A nanobody against the BRCT domain of a bacterial DNA ligase

The target is the BRCT domain of DNA ligase from Cutibacterium acnes. Its site combines a short strand, parts of helices and the neighbouring loops, and presents both nonpolar and charged side chains.

Target sequence: APEQTLEGLTVVVTGSLEGFSRDEAKEAIVSRGGKAAGSVSRKTDYVVVGENAGSKETKARDLGRPILDEAGFRYLLENGPQGITTIG

Starting binder, a nanobody of 124 residues: QWQLVESGGGLVQAGGSLRLSCTASGRTSSSYGIGWYRQTAGNEREWVAYINRDGPTEYADSVKGRFTISRDNAKNTVYLQMNSLKPEDTAVYYCAAVRVWNVVFTHPGVYNSWGQGTPVTVSS

Structure prediction before any mutation:
């Protein structure tokens, strides 16, 4: 099993990623101890936005949740939240 | 893809001001957030300021109240107005395009491409 870099974190993926299918992104999150959620809430730790993201990106901004692109997602999977500074 | 070019650096006395520019070519800068970072010799790049593609801005605590980030989408240019400069602001300043909101990466290794930067020296 990979390192548990996402232990205790809830992640939502929306839109299309180049390097991950929907199932691959979910598996990458779950195998590292994270929860792959289908909707954005105040409990969501990160929202990963691919191409053609829709209302989930808007909701993440409205709720002030961190938004990452695919490069940021790869970083999160490898390193966990260390090195990511929340702003705003 | 696009290229970002930093300019406007120079030598200035403490208390003075400079305006840095970050000009995008090849693509419109309005499609991305733009972050400013700075680096002194022997240290990692440190985040300075960020402007979202939608307009909201954020600043590192060390520059709040002194630096202002803004954009001119017609010129594909983001500006960093640096006022009340201090010797500790001396660094090479870089801009980077980011597709993130409400975060910045304090480990700059996620960004694989940087320009030459624009050096700023603040004398006492």
């Amino acid at each position: 099993a990979p390192e548990q870099t996402l232990e205790g974190l809830t992640v939502v993926v929306t839109g299309s990623l180049e390097g991950f299918s929907r199932d691959e992104a979910k598996e990458a999150i779950v195998s590292r101890g994270g929860k792959a959620a289908g909707s954005v809430s105040r409990k969501t730790d990160y929202v990963v936005v691919g191409e053609n993201a829709g209302s989930k990106e808007t909701k993440a901004r409205d709720l002030g949740r961190p938004i990452l692109d695919e490069a940021g997602f790869r970083y999160l999977l490898e390193n966990g939240p260390q090195g990511i500074t929340t702003i705003g | 893809q696009w290229q970002l070019v930093e300019s406007g650096g120079g030598l200035v006395q403490a208390g003075g001001s400079l305006r840095l520019s970050c000009t995008a070519s090849g693509r419109t800068s309005s499609s991305y957030g733009i972050g400013w970072y700075r680096q002194t010799a022997g240290n990692e790049r440190e985040w300075v300021a960020y402007i979202n593609r939608d307009g909201p801005t954020e600043y590192a605590d060390s520059v709040k109240g002194r630096f202002t980030i803004s954009r001119d989408n017609a010129k594909n240019t983001v500006y960093l107005q640096m006022n009340s400069l201090k010797p500790e602001d001396t660094a090479v300043y870089y801009c980077a395009a980011v597709r993130v909101w409400n975060v910045v990466f304090t480990h700059p290794g996620v960004y694989n491409s940087w320009g030459q930067g624009t050096p700023v020296t603040v004398s006492s």

Numbering runs sequentially along each chain and follows no antibody scheme. All structures and binding effects described here are computed, not measured.

The starting binder meets the site mainly through its CDR3 loop, which forms backbone hydrogen bonds with target I67, G83, T85 and I87. This design is the first lead, and each trial mutates the current lead and is compared with it.

Trial 1 combines R53K in CDR2 with N102H and F105G in CDR3, and the predicted verdict is weaker binding. In the lead, binder R53 forms a salt bridge with target E57, binder N102 pairs its backbone with target I87, and binder F105 rests on target G72, Y75 and I84. The variant cannot be placed reliably on the target. Losing the phenyl ring is a plausible cause, but the three effects cannot be separated.

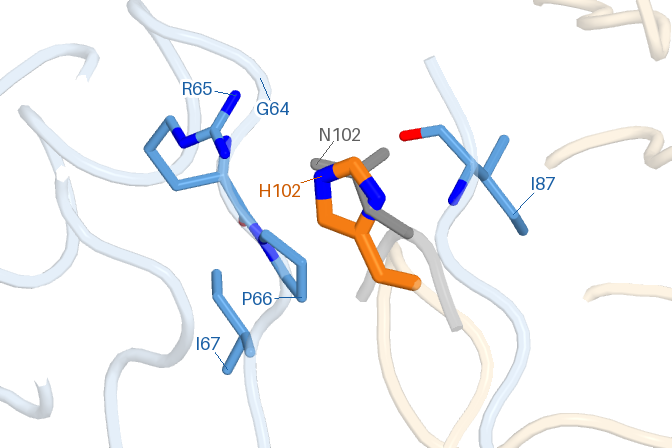
N102H beside target P66, I67 and I87, with the old side chain in gray, the new one in orange and target residues in blue. Only one of the repeated predictions is pictured each time, with dashes for its possible hydrogen bonds; the text counts only contacts that most of the models share.

In trial 2, the F105N variant is expected to bind more weakly than the current lead. A small polar amide replaces the ring that lies against target G72, Y75 and I84, and no dependable complex emerges. This largely nonpolar patch probably offers asparagine little in return for the water it must shed.

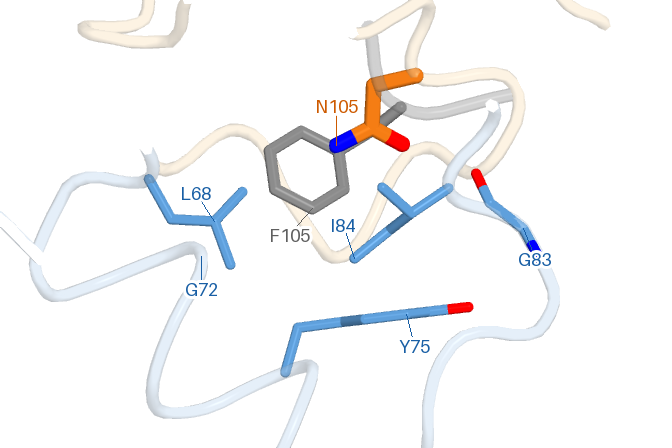
F105N among target L68, G72, Y75 and I84.

Trial 3 makes W101E, N102E and T106Y in CDR3, a step backward in predicted binding. In the lead, the backbones of these residues bond to target I67, I87 and G83 respectively, and the tryptophan lies against target R61 and I67. The variant's placement is uncertain. Trading a broad indole for a carboxylate may cost packing, although either accompanying mutation could contribute.

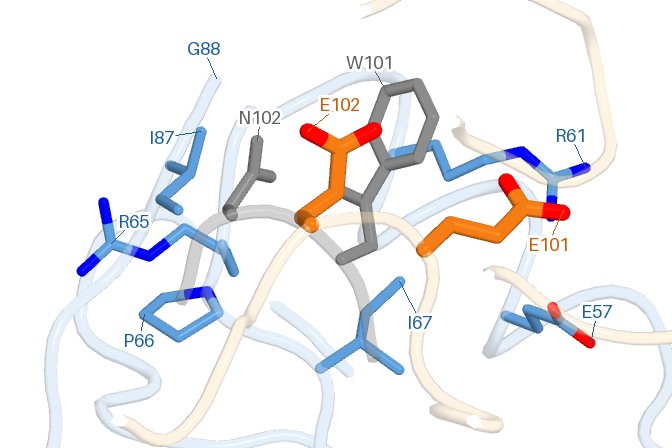
W101E and N102E with target E57, R61, I67 and I87.

In trial 4, V103Y pushes predicted binding downward. This CDR3 valine sits among target P66, L68, I84 and T86, whereas the tyrosine variant finds no well-defined fit. The likely explanation is steric, since a hollow that suits a small branched group need not admit a phenol ring.

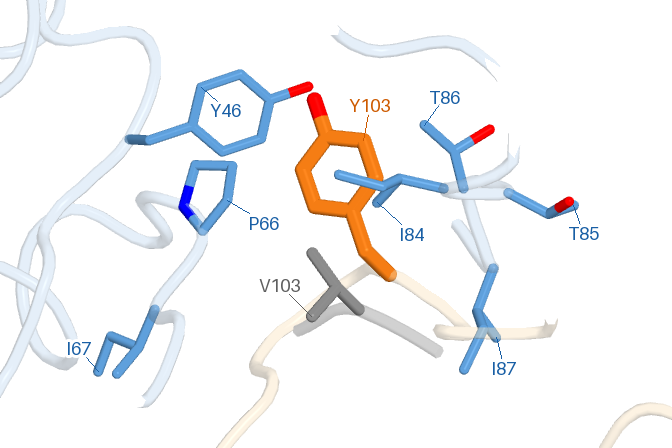
V103Y with target P66, I84 and T86.

Trial 5 introduces V100L, V103L and V104N, which the model suggests diminish binding. Binder V100 touches target L68, binder V103 fills the adjacent hollow, and binder V104 leans on target I87 while pairing its backbone with target T85. No reliable arrangement is found for the variant. The leucines may crowd the interface or the asparagine may weaken a nonpolar contact, and the trial cannot distinguish these.

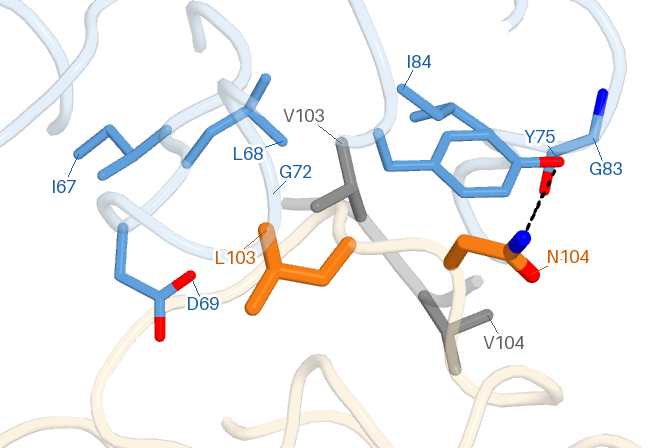
V103L and V104N with target I67, L68, G83 and I84.

For trial 6, with E58S in CDR2 and F105L and V110Q in CDR3, the computed verdict is steady binding. Binder S58 touches target I87 as the glutamate does, and binder L105 keeps the ring's contacts with target G72, Y75 and I84. Binder Q110 retains target A71 and Y75, reaches R74 and hydrogen bonds to E78. Elsewhere, binder Y111 meets target A71, binder R99 exchanges packing on target D69 for a salt bridge with E57, and binder V103 loses target L68. An aliphatic group thus appears acceptable at binder position 105 in this combination, but the lead is unchanged.

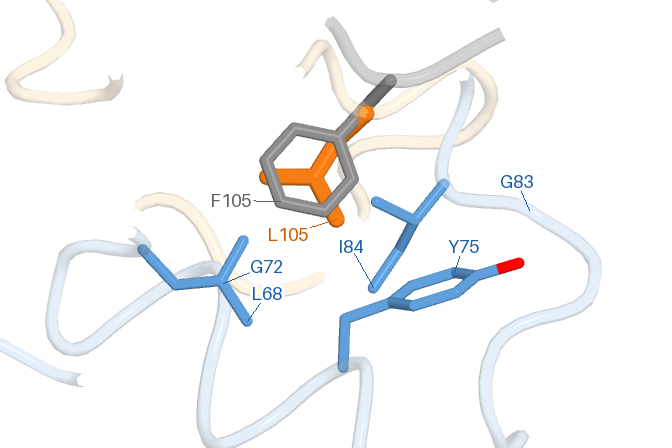
F105L among target G72, Y75 and I84.

The F105Q variant of trial 7 is predicted to bind less well than the current lead. The ring's packing on target G72, Y75 and I84 gives way to an unresolved interface. Glutamine is longer than asparagine yet also falls short, which suggests that nonpolar surface matters here more than reach.

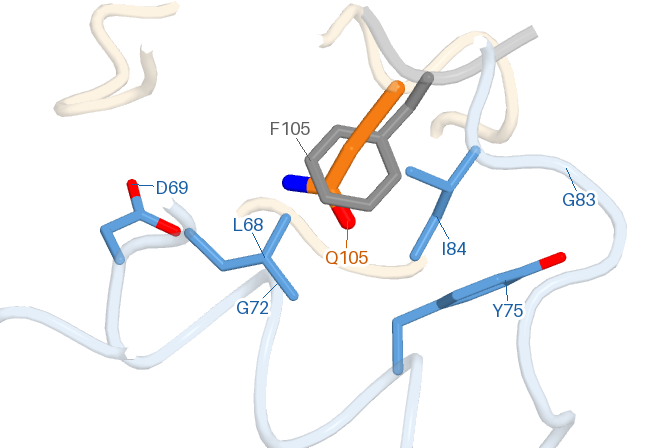
F105Q with target D69, G72, Y75 and I84.

Trial 8 joins D54E in CDR2 to V100Y and F105V in CDR3, for neither a gain nor a loss in modelled binding. Binder position 54 has no lasting target contact in either form. Binder Y100 keeps target L68, extends to D69 and G72, and hydrogen bonds to D69, while binder V105 retains only target Y75. Again binder R99 gains a salt bridge with target E57 and binder V103 loses target L68. The tyrosine may compensate for the smaller residue at 105. None of these mutations is kept.

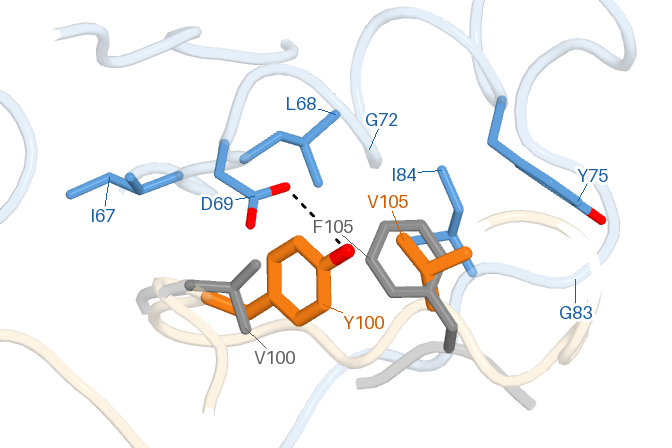
V100Y and F105V with target L68, D69, G72 and Y75.

In trial 9, R99E leaves predicted binding essentially where it is. The CDR3 arginine forms a salt bridge with target E51 and lies against D69, whereas the glutamate only grazes target L68 and D69. The contacts do not explain why the reversal costs so little, a reminder that a modelled salt bridge need not be an important one. The starting design remains the lead.

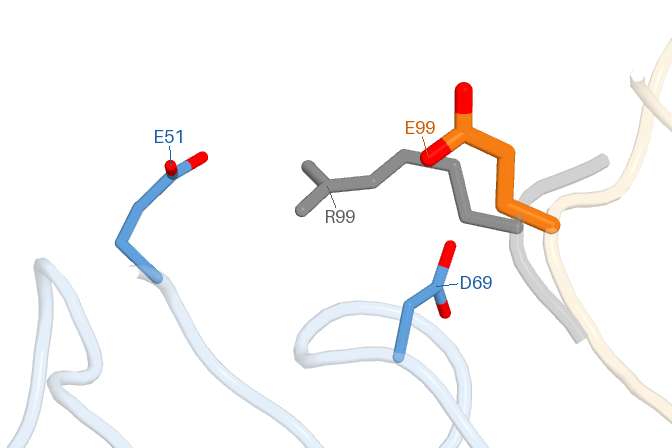
R99E with target E51 and D69.

Trial 10 tests V103H, which according to the model likely weakens binding. The valine's contacts with target P66, L68, I84 and T86 have no clear counterpart, because the variant cannot be positioned with confidence. Histidine is both larger and more polar, and either property could disfavor it in this hollow.

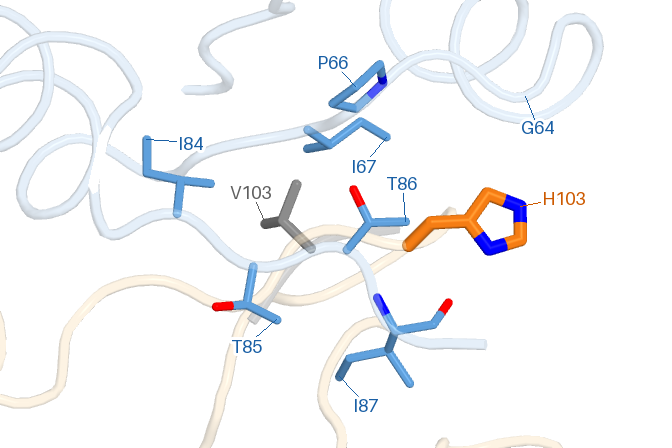
V103H with target P66, I67, I84 and T86.

Trial 11 brings together T28S in CDR1, R53S in CDR2 and G109P in CDR3, and the predicted verdict is improved binding. Binder R53 pairs with target E57 but also lies near the like charge of target R61. Serine gives up the salt bridge and merely brushes R61. Binder positions 28 and 109 make no steady contact before or after, and binder V110 loses target A71. Relief of repulsion or stiffening of the loop by proline could account for the gain, but neither is isolated. All three mutations pass into the new lead.

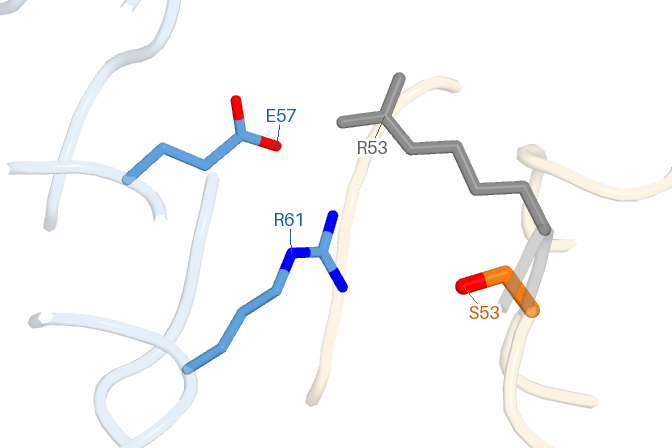
R53S with target E57 and R61.

The trial 12 variant, with Y50M in CDR2 and F105N and V110L in CDR3, is expected to bind far more weakly than the current lead. In the lead, binder Y50 touches target I87, binder V110 touches target Y75, and binder F105 covers target L68, G72, Y75 and I84. The variant has no trustworthy bound structure. F105N is unfavorable alone in trial 2 and is the natural suspect, though the others may add to the loss.

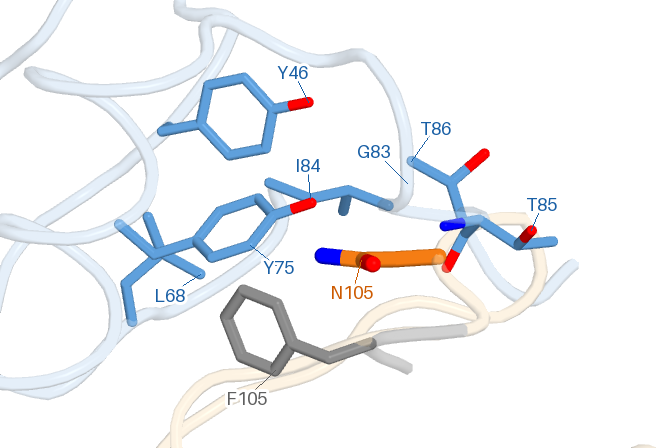
F105N, overlaid on the earlier design's pose, with target L68, Y75 and I84.

In trial 13, V98R is an improvement over the current lead in predicted binding. The valine, near the start of CDR3, makes no persistent target contact, but the longer, positively charged arginine forms a salt bridge with target D69. Binder N102 gains packing and a hydrogen bond to the backbone of target I87, and binder H107 pairs its backbone with target G83. Binder V103 and V104 lose packing on target I84 and T85 respectively. The new charge pair probably drives the gain, and V98R is carried forward.

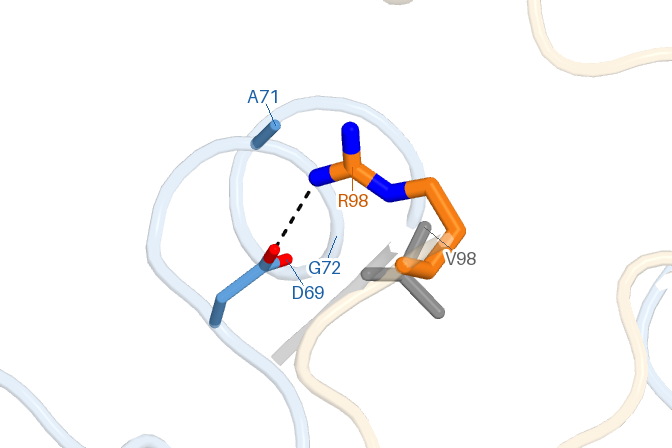
V98R with target D69, A71 and G72.

In trial 14, Y50F moves computed binding neither up nor down. Both rings at this CDR2 position rest on target I87, so the hydroxyl appears to contribute little. The lead keeps its tyrosine.

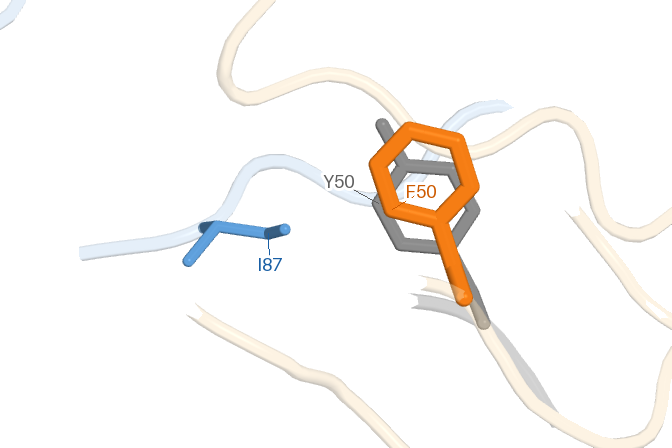
Y50F with target I87.

Trial 15 combines I34V in CDR1 with V100P and W101F in CDR3, and the model indicates a large loss of binding. In the lead, binder I34 has no stable target contact and binder V100 touches target L68. Binder W101 spreads across target R61, G64, R65 and I67 and pairs its backbone with I67. The variant yields no convincing complex. Proline may distort the backbone beside that pairing, and phenylalanine offers less surface than tryptophan, but no single cause is established.

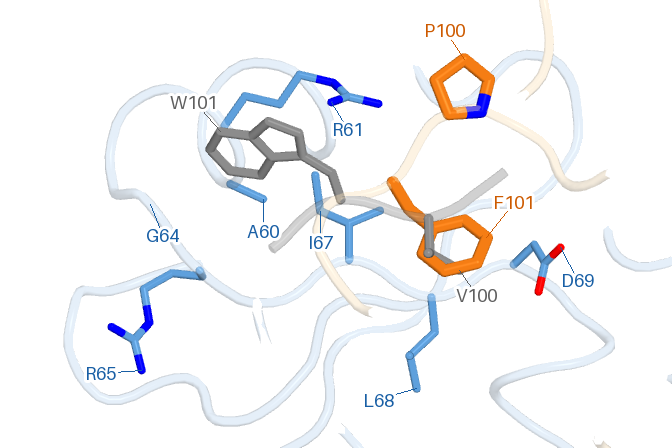
V100P and W101F with target R61, G64, R65, I67 and L68.

For F105Y, in trial 16, the predicted verdict is stronger binding. The ring keeps its contacts with target L68, G72 and I84, though not Y75, and the new residue hydrogen bonds to both the side chain and the backbone of target D69. Binder R98 and V100 also settle against D69, binder V103 regains target I84, and binder N102 loses its added hydrogen bond to target I87. Unlike the amides, tyrosine seems to supply a polar group without sacrificing nonpolar surface. The mutation joins the lead.

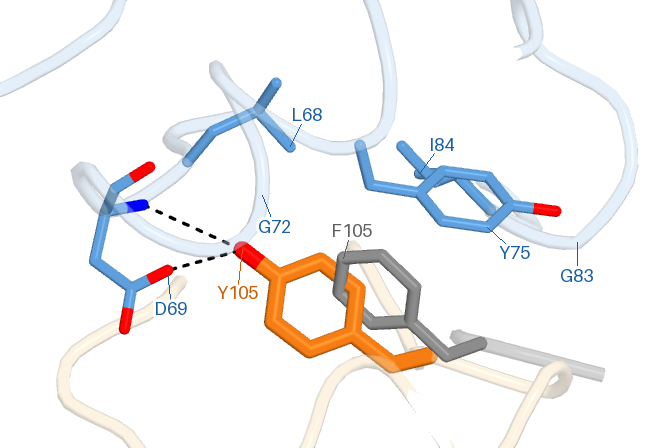
F105Y with target L68, D69, G72, Y75 and I84.

The V103W variant of trial 17 is expected to bind far more weakly than the current lead. Valine nestles against target P66, L68 and I84, while the tryptophan variant has no credible placement. As with tyrosine and histidine, the side chain is probably too large for the space.

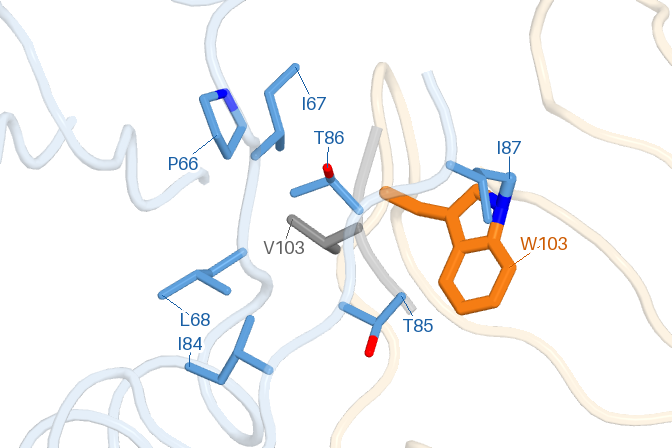
V103W with target P66, L68 and I84.

The best design overall is that of trial 16, carrying T28S, R53S, V98R, F105Y and G109P. It is predicted to bind far better than the starting design, and its interface is modelled with confidence.

Final sequence: QWQLVESGGGLVQAGGSLRLSCTASGRSSSSYGIGWYRQTAGNEREWVAYINSDGPTEYADSVKGRFTISRDNAKNTVYLQMNSLKPEDTAVYYCAARRVWNVVYTHPPVYNSWGQGTPVTVSS

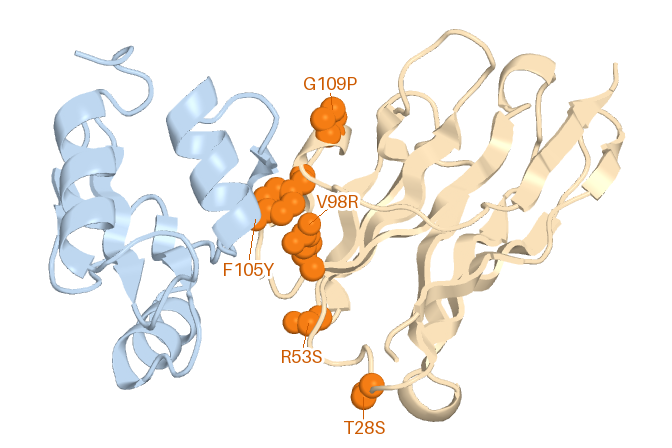
The whole final complex, with the target in pale blue, the binder in pale orange and the side chains that differ from the start as orange spheres.

Against this target, the predictions favor a CDR3 whose backbone, at positions 101, 102, 104, 106 and 107, pairs with target I67 and the stretch from G83 to I87. On that frame they favor a broad tryptophan at binder position 101 and a compact valine at 103, between target P66, L68 and I84. Binder position 105 calls for a nonpolar body, best supplied by tyrosine, whose hydroxyl can reach target D69. Arginine at binder position 98 complements the same aspartate. Serines at binder positions 28 and 53 and proline at 109 are favored as a set, while the charge at 99 and the hydroxyl at 50 appear to matter little.

The predictions argue against bulky rings at binder position 103 and polar amides at 105. Glycine at 105, leucine at 103, proline at 100 and replacement of binder W101 also look unfavorable, although that evidence comes only from combined mutations.